# Reading an antibody interface with a bacterial Trp-rich protein

The target is a bacterial TIGR02450 family Trp-rich protein: MTKRRQLPSKAFTINAPWTALVPVSGWRHYRISATIPASRSDTKLPMIEMMAVCDRAVRFWLSKQELVADLNWVTGWRD

The starting antibody Fv has a heavy chain (HC) and a light chain (LC), each numbered sequentially: VH: EVQLVESGGGLVQPGGSLRLSCAASGFTSSLYYMHWVRQAPGKGLEWVASILPAIDETSYADSVKGRFTISADTSKNTAYLQMNSLRAEDTAVYYCAREEQSLYNYDNGRTKTIYWGQGTLVTVSS VL: DIQMTQSPSSLSASVGDRVTITCRASQSSSGSVAWYQQKPGKAPKLLIYSTSNLASGVPSRFSGSRSGTDFTLTISSLQPEDFATYYCQQRSVYDDIWTFGQGTKVEIK

The predicted pose of the binder on its target:
Amino acid sequence: MTKRRQLPSKAFTINAPWTALVPVSGWRHYRISATIPASRSDTKLPMIEMMAVCDRAVRFWLSKQELVADLNWVTGWRD
Amino acid sequence: EVQLVESGGGLVQPGGSLRLSCAASGFTSSLYYMHWVRQAPGKGLEWVASILPAIDETSYADSVKGRFTISADTSKNTAYLQMNSLRAEDTAVYYCAREEQSLYNYDNGRTKTIYWGQGTLVTVSS
Amino acid sequence: DIQMTQSPSSLSASVGDRVTITCRASQSSSGSVAWYQQKPGKAPKLLIYSTSNLASGVPSRFSGSRSGTDFTLTISSLQPEDFATYYCQQRSVYDDIWTFGQGTKVEIK
């Protein structure tokens, strides 16, 4: 069961740093490369694009709610 | 069935202008990039410009900066390339491409799909 | 800026041969590459993304790998329909610029 986290609003802005504790697509360090408000999203949710710091071709979309709920993702560059 | 159709190519004199269109049909996602990629006769592929239509975020190749403008009208599912101050070296087949990435919750975002139109020829000649 | 040096520029091979095409990224690039196939008069077709992932519908005889800054497309057993030009492509580490290799033309003997 995923615990809902309280995170500062700056964690969801463009270029905000995030770390995958278990690597995703071979990378751990990511930054937000795009955000789409719910009003412009076909999912009707606020959407975030994560992009690997060292490989800009590695990028994918998830909702803000999914990011907050997934404990594999933590703010900042972590070891 | 999904489809991309380019239009607007033709013969133009150096210094002239031309507007290309890329009409998309059958797509359901708002989470995509549009790209223009060109290929001069007998030459390789060259990226020209990209846009994220949902927020109008653009990027350009150095060879076209200041002369070309990529745009999109999401209500018409159409991307555009406005080409100004055309030069002979801009002669090419221009392809539009649509890049979609799977959502993270589906397969960790691993699946990438790129759709291509069949191209439109631009000839810049005196 | 990132440069993608592709080799060879062309090759001739027989049906059934193992074919290898190499793309070398400059040291400033550490990212993954995509591979495209283009037949005469047709749009490019994505074969491989993220260095080693096959695109949907691509035969398993195609594979991709990397060693350092060298990226390789391999066709394990060349078929007549594999006559085409192949391009590698990478995004810049610093911006969203796409860079294509110069292409490799594969001719069937």

All structures and outcomes here are computed predictions, untested by experiment.

## CDR-L3 and the other binding loops

Is a mutant with LC V to T at position 93 and D to N at position 95 worth synthesizing for tighter binding?

Result: Likely yes. Predicted binding improves, and this becomes the best design so far. In CDR-L3, V93 grazes target V53, C54 and R56, while T93 grazes only R56. N95 keeps the backbone hydrogen bond that D95 makes to target R56. One position becomes more polar and the other loses a charge, but the contacts do not explain the gain.

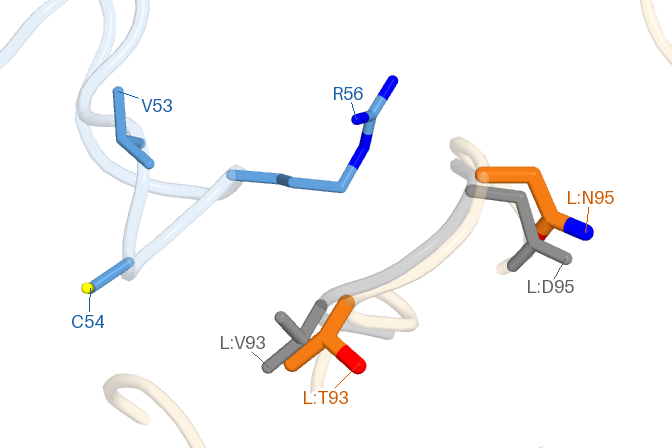
LC V to T at position 93 and D to N at position 95, with old side chains gray, new ones orange, and target V53, C54 and R56 blue. Here and below, any dashes link polar atoms that lie close in one sampled model; only those that persist from model to model count as bonds in the text.

How does HC G to N at position 109 alter recognition of the target?

Result: Predicted recognition worsens. This CDR-H3 glycine brushes target R59 and F60, whereas asparagine finds no lasting contact. The loop gains contacts with target W61, but HC Q101 leaves target F60 and HC N105 stops resting against target E66, so the effect may be indirect.

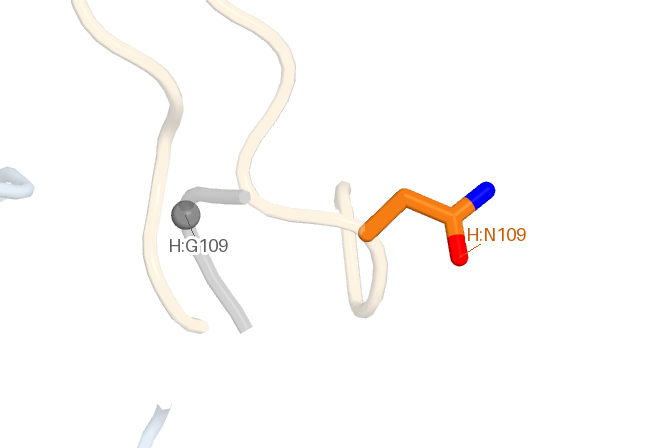
HC G to N at position 109, with the old binder laid onto the new pose.

Should we prioritize HC S to Q at position 30, HC G to L at position 109 and LC G to M at position 31?

Result: No, predicted binding falls sharply, and the mutant cannot be placed reliably on the target. Beforehand, HC S30 hydrogen-bonds to the side chain and backbone of target D42, and both glycines skim the target surface. Larger residues may crowd the fit, but no single substitution can be blamed.

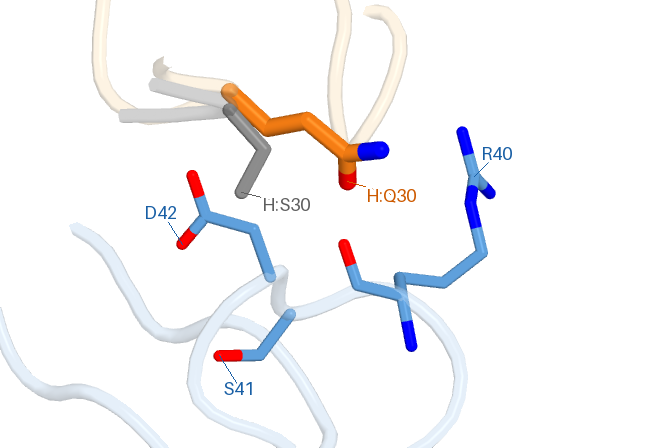
HC S to Q at position 30, with target R40, S41 and D42.

## CDR-H2 and target I36

Does the mutant with HC A to I at position 54 hold the target more tightly?

Result: Seemingly not; its modelled grip loosens. Isoleucine keeps alanine's contact with target I36 and adds packing and a backbone hydrogen bond to target R40. However, HC S30 loses part of its hold on target D42, and HC L31 leaves target M47. A local gain may come at a neighbouring loop's expense.

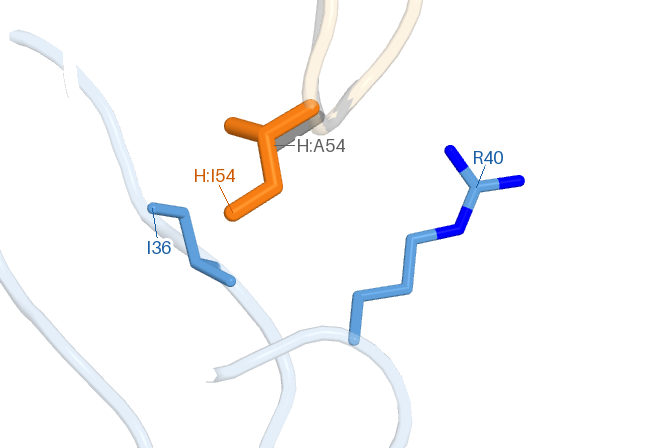
HC A to I at position 54, beside target I36 and R40.

Is binding diminished by HC I to V at position 55 with LC Y to F at position 94?

Result: Yes, predicted binding is diminished. The shorter valine still meets target I36, and phenylalanine, like tyrosine, only brushes target R56. The losses appear in CDR-H3, which gives up some packing against target F60 and E66. Which substitution is responsible is unclear.

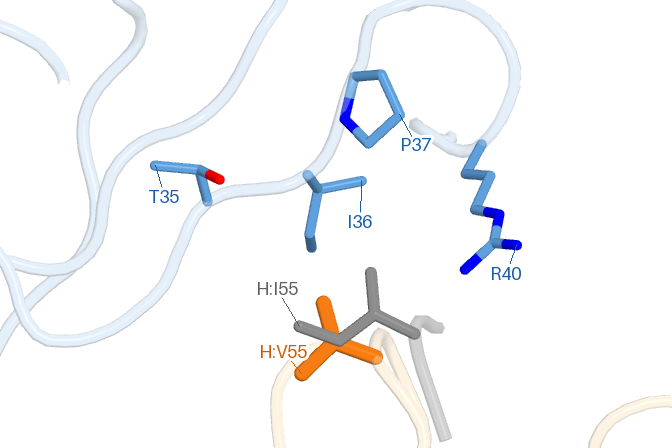
HC I to V at position 55, with target T35, I36, P37 and R40.

Suppose we pair HC A to I at position 54 with I to T at position 55. Is binding predicted to drop?

Result: No, it is predicted to stay about level, and the pair is not kept. HC I54 rests against target I36, while T55 largely gives up that contact. Since I54 alone does worse, the smaller neighbour seems to compensate, perhaps by making room, although the same CDR-H1 contacts are lost.

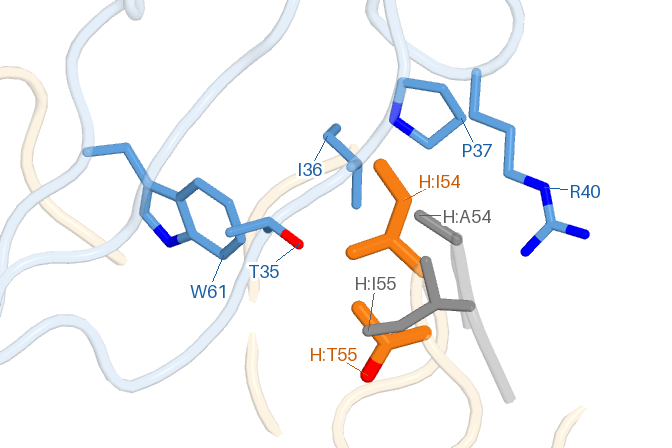
HC A to I at position 54 and I to T at position 55, with target T35, I36 and R40.

## The loops around target R56 and R59

Would HC Q to F at position 101 be worth making for tighter binding?

Result: Likely yes. Computed binding improves, and the substitution is carried forward. Glutamine in this CDR-H3 position lies against target R59 and F60, whereas phenylalanine meets target I36 and W61. A nonpolar ring plausibly suits those hydrophobic partners, enough to outweigh some lost CDR-H1 contact with target D42 and M47.

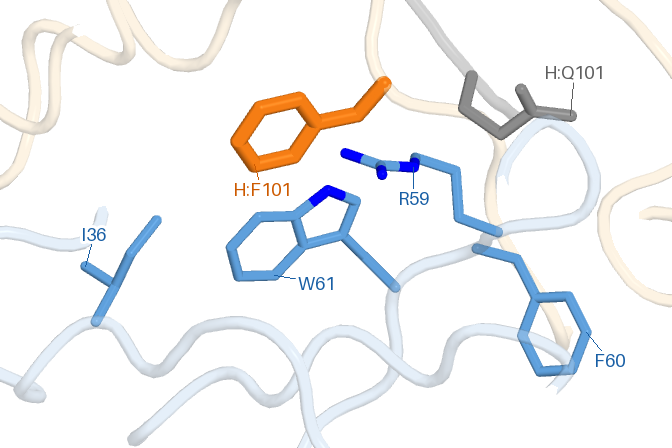
HC Q to F at position 101, with target I36, R59, F60 and W61.

What happens to recognition with HC Y to R at position 33, HC S to P at position 102 and LC R to Y at position 91?

Result: Predicted recognition improves, and all three join the best design so far. In CDR-H1, R33 trades tyrosine's hydrogen bonds to target E49 and W61 for a salt bridge with E49, though it sits near the positive target R59. LC Y91 removes a similar pairing of like charges with R59 and lies against target R56 and A57. HC P102 keeps the backbone hydrogen bond to target W61 and may stiffen the loop, while HC F101 shifts onto target R59. Better charge matching is plausible, but the credit belongs to the group.

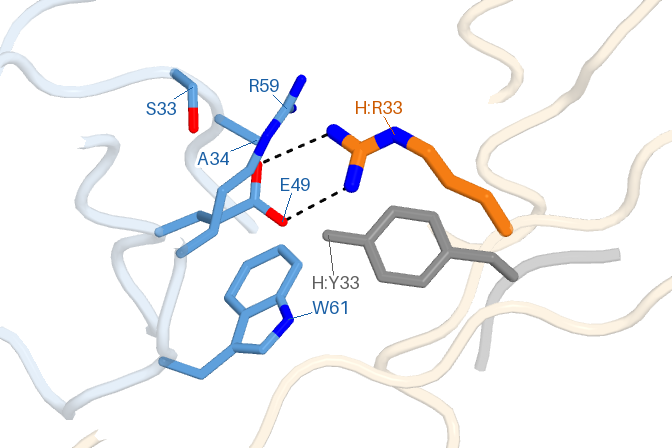
HC Y to R at position 33, with target E49, R59 and W61.

Does a mutant with HC F to Y at position 101, HC G to V at position 109 and LC Y to W at position 91 deserve priority?

Result: No, expected binding falls steeply. HC Y101 stays against target R59, HC position 109 remains without a stable partner, and LC W91 adds contact with R59. HC N105 loses its hydrogen bond to target E66, but these modest changes hardly explain so large a fall.

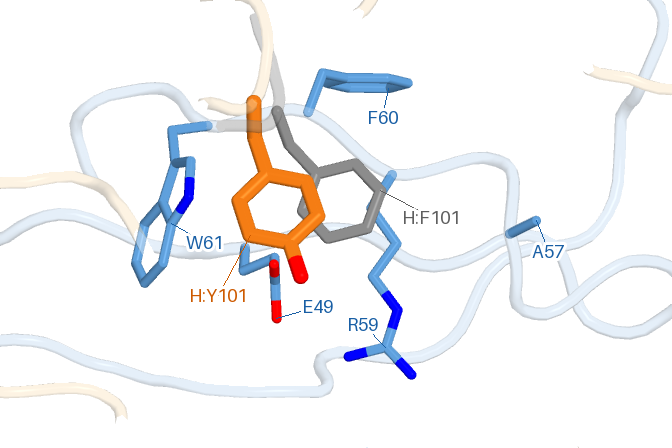
HC F to Y at position 101, with target E49, R59, F60 and W61.

Does HC S to R at position 30 with F to Y at position 101 tighten the hold?

Result: Seemingly not; the predicted grip loosens. Arginine forms a salt bridge with target D42 but gives up part of serine's hydrogen-bond network there. Tyrosine meets target R59 as phenylalanine does. Either substitution could carry the cost, and a new salt bridge is no guarantee of a gain.

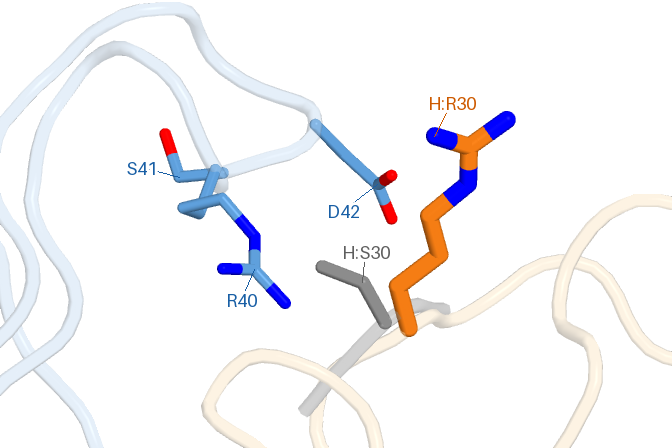
HC S to R at position 30, with target R40, S41 and D42.

Is binding diminished by HC F to R at position 101, LC S to W at position 32 and LC T to G at position 93?

Result: Yes, predicted binding is greatly diminished, and no dependable arrangement of the complex emerges. The old contacts suggest why: arginine would bring positive charge beside target R59, and bulky tryptophan replaces a CDR-L1 serine that hydrogen-bonds to target D55. LC T93 has only a glancing contact to lose.

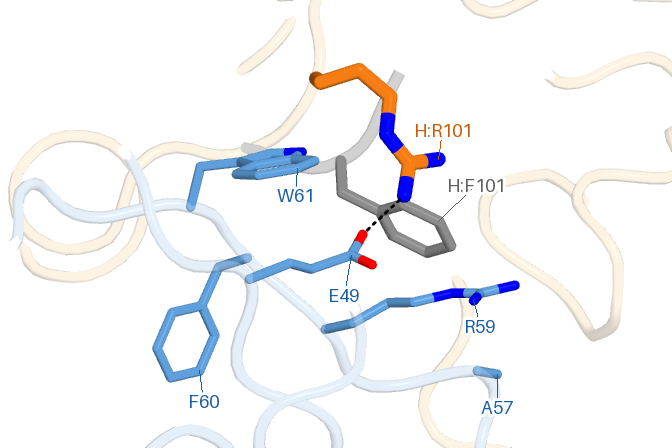
HC F to R at position 101, with target E49, R59, F60 and W61.

Assume HC F to Q at position 101, LC T to V at position 93 and LC N to G at position 95. Is binding predicted to drop?

Result: Yes, it is predicted to drop. HC Q101 still meets target R59, and LC V93 and G95 make backbone hydrogen bonds to target R31 and R59 respectively. However, LC position 95 no longer bonds to target R56, and LC D96 loses its salt bridges with R56 and R59, a plausible source of the decline.

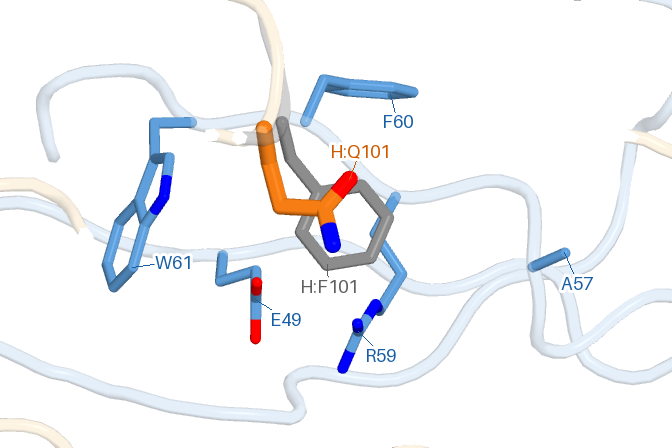
HC F to Q at position 101, with target A57, R59, F60 and W61.

Is HC L to V at position 31 with LC D to Y at position 96 worth synthesizing?

Result: No, it is predicted to bind far worse. The shorter valine keeps target W61 but loses M47. Tyrosine leans on target R59 and hydrogen-bonds to the backbone of target S33, but cannot replace aspartate's salt bridges. This again suggests that the negative charge matters, though the two substitutions are not separated.

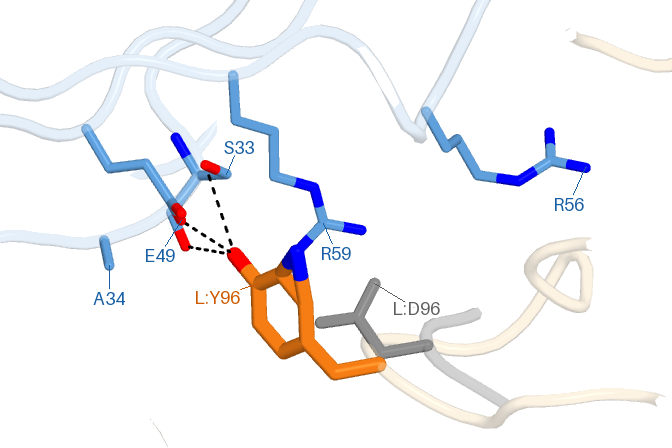
LC D to Y at position 96, with target S33, R56 and R59.

## CDR-H3 and the target's aromatic patch

How does HC Y to D at position 104 change recognition?

Result: Modelled recognition worsens. Tyrosine nestles among target V24, F60, L62 and W73, hydrogen-bonds to D70 and W73, and pairs its backbone with that of W61. With aspartate the antibody docks differently, placing this residue by target W27, R28 and H29. A small, charged side chain probably suits the hydrophobic patch poorly.

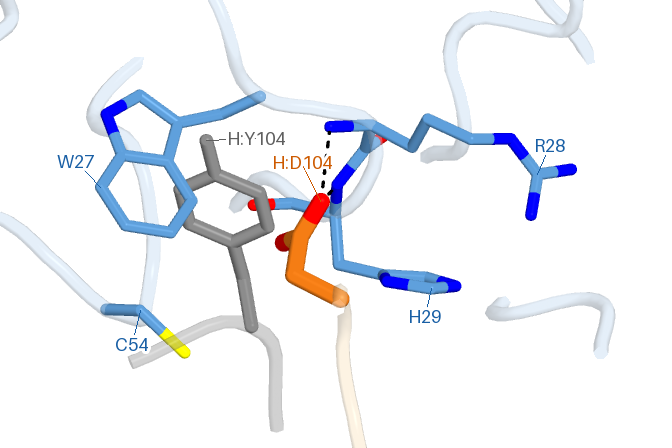
HC Y to D at position 104, with target W27, R28 and H29 and the old binder laid onto the new pose.

Should we prioritize HC Y to M at position 104?

Result: There is no particular reason to; predicted binding is about unchanged, and tyrosine stays. Methionine retains target F60, L62 and W73 and the backbone pairing with W61, while losing V24 and the hydrogen bonds to D70 and W73. Hydrophobic bulk therefore seems to matter more here than the hydroxyl.

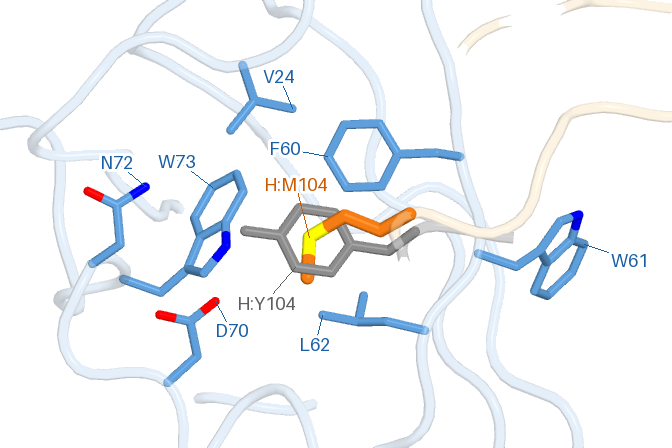
HC Y to M at position 104, with target V24, F60, L62, D70 and W73.

Does a mutant with HC A to I at position 54, HC F to Q at position 101 and LC S to T at position 29 hold on more tightly?

Result: Seemingly not; its predicted grip is far weaker, and its placement is uncertain. It enlarges the alanine beside target I36, which is unfavorable alone, and removes the ring against target R59. Those costs may combine. LC S29 has no lasting target contact, so its part is unclear.

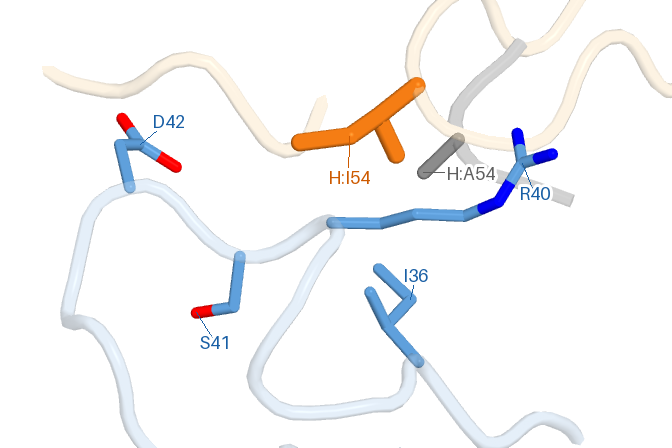
HC A to I at position 54, with target I36, R40, S41 and D42.

Is binding diminished by HC I to Y at position 55 with L to R at position 103?

Result: No, computed binding is about the same, and neither is kept. HC R103 preserves leucine's contact with target W61, reaches M47 and forms a salt bridge with E66. Meanwhile HC Y55 leaves target I36, and HC N105 loses its hydrogen bond to E66. Gains and losses may cancel.

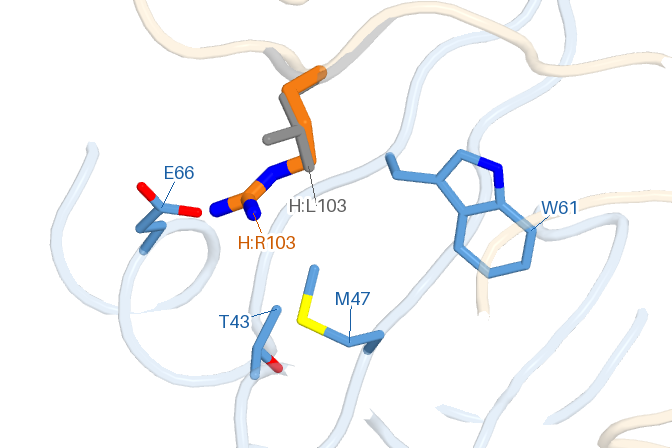
HC L to R at position 103, with target M47, W61 and E66.

Suppose we introduce HC G to Y at position 109. Is binding predicted to drop?

Result: No, it is predicted to stay about level, and glycine remains. Neither residue holds a stable target contact, and losing the bond between HC N105 and target E66 appears to cost little. Since tyrosine is tolerated, size alone is unlikely to explain asparagine's poorer showing in an earlier design.

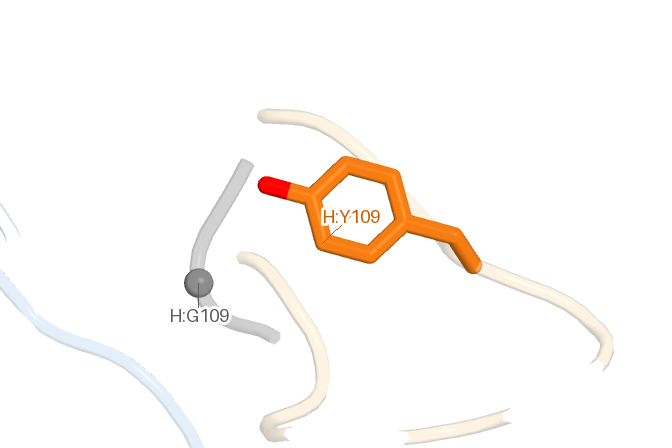
HC G to Y at position 109, with the old binder laid onto the new pose.

## The whole interface

The best design overall carries HC R33, F101 and P102 with LC Y91, T93 and N95. It is predicted to bind far better than the start, with a confidently modelled interface.

Its sequence is: VH: EVQLVESGGGLVQPGGSLRLSCAASGFTSSLYRMHWVRQAPGKGLEWVASILPAIDETSYADSVKGRFTISADTSKNTAYLQMNSLRAEDTAVYYCAREEFPLYNYDNGRTKTIYWGQGTLVTVSS VL: DIQMTQSPSSLSASVGDRVTITCRASQSSSGSVAWYQQKPGKAPKLLIYSTSNLASGVPSRFSGSRSGTDFTLTISSLQPEDFATYYCQQYSTYNDIWTFGQGTKVEIK

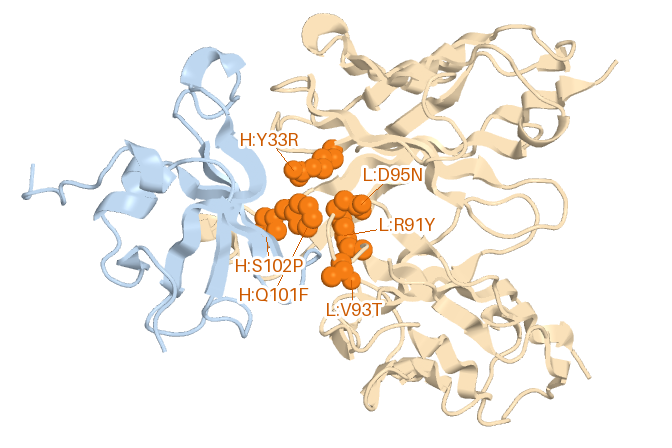
The final complex, with the target pale blue, the binder pale orange and side chains that differ from the start as orange spheres.

What does this target want from a binder? The predictions favor a hydrophobic CDR-H3, with phenylalanine at HC 101, tyrosine or methionine at HC 104, and backbone pairing with target W61. They also favor matched charges, with LC D96 facing target R56 and R59, HC R33 facing target E49, and a neutral tyrosine at LC 91, although that evidence comes from grouped substitutions.

Around this core, the favored design keeps serines at HC 30 and LC 32 for target D42 and D55, leucine at HC 31 for target M47 and W61, and HC A54 and I55 against target I36. The predictions argue against aspartate at HC 104, asparagine at HC 109 and isoleucine alone at HC 54, and more tentatively against arginine at HC 101 or any change that breaks the salt bridges of LC D96.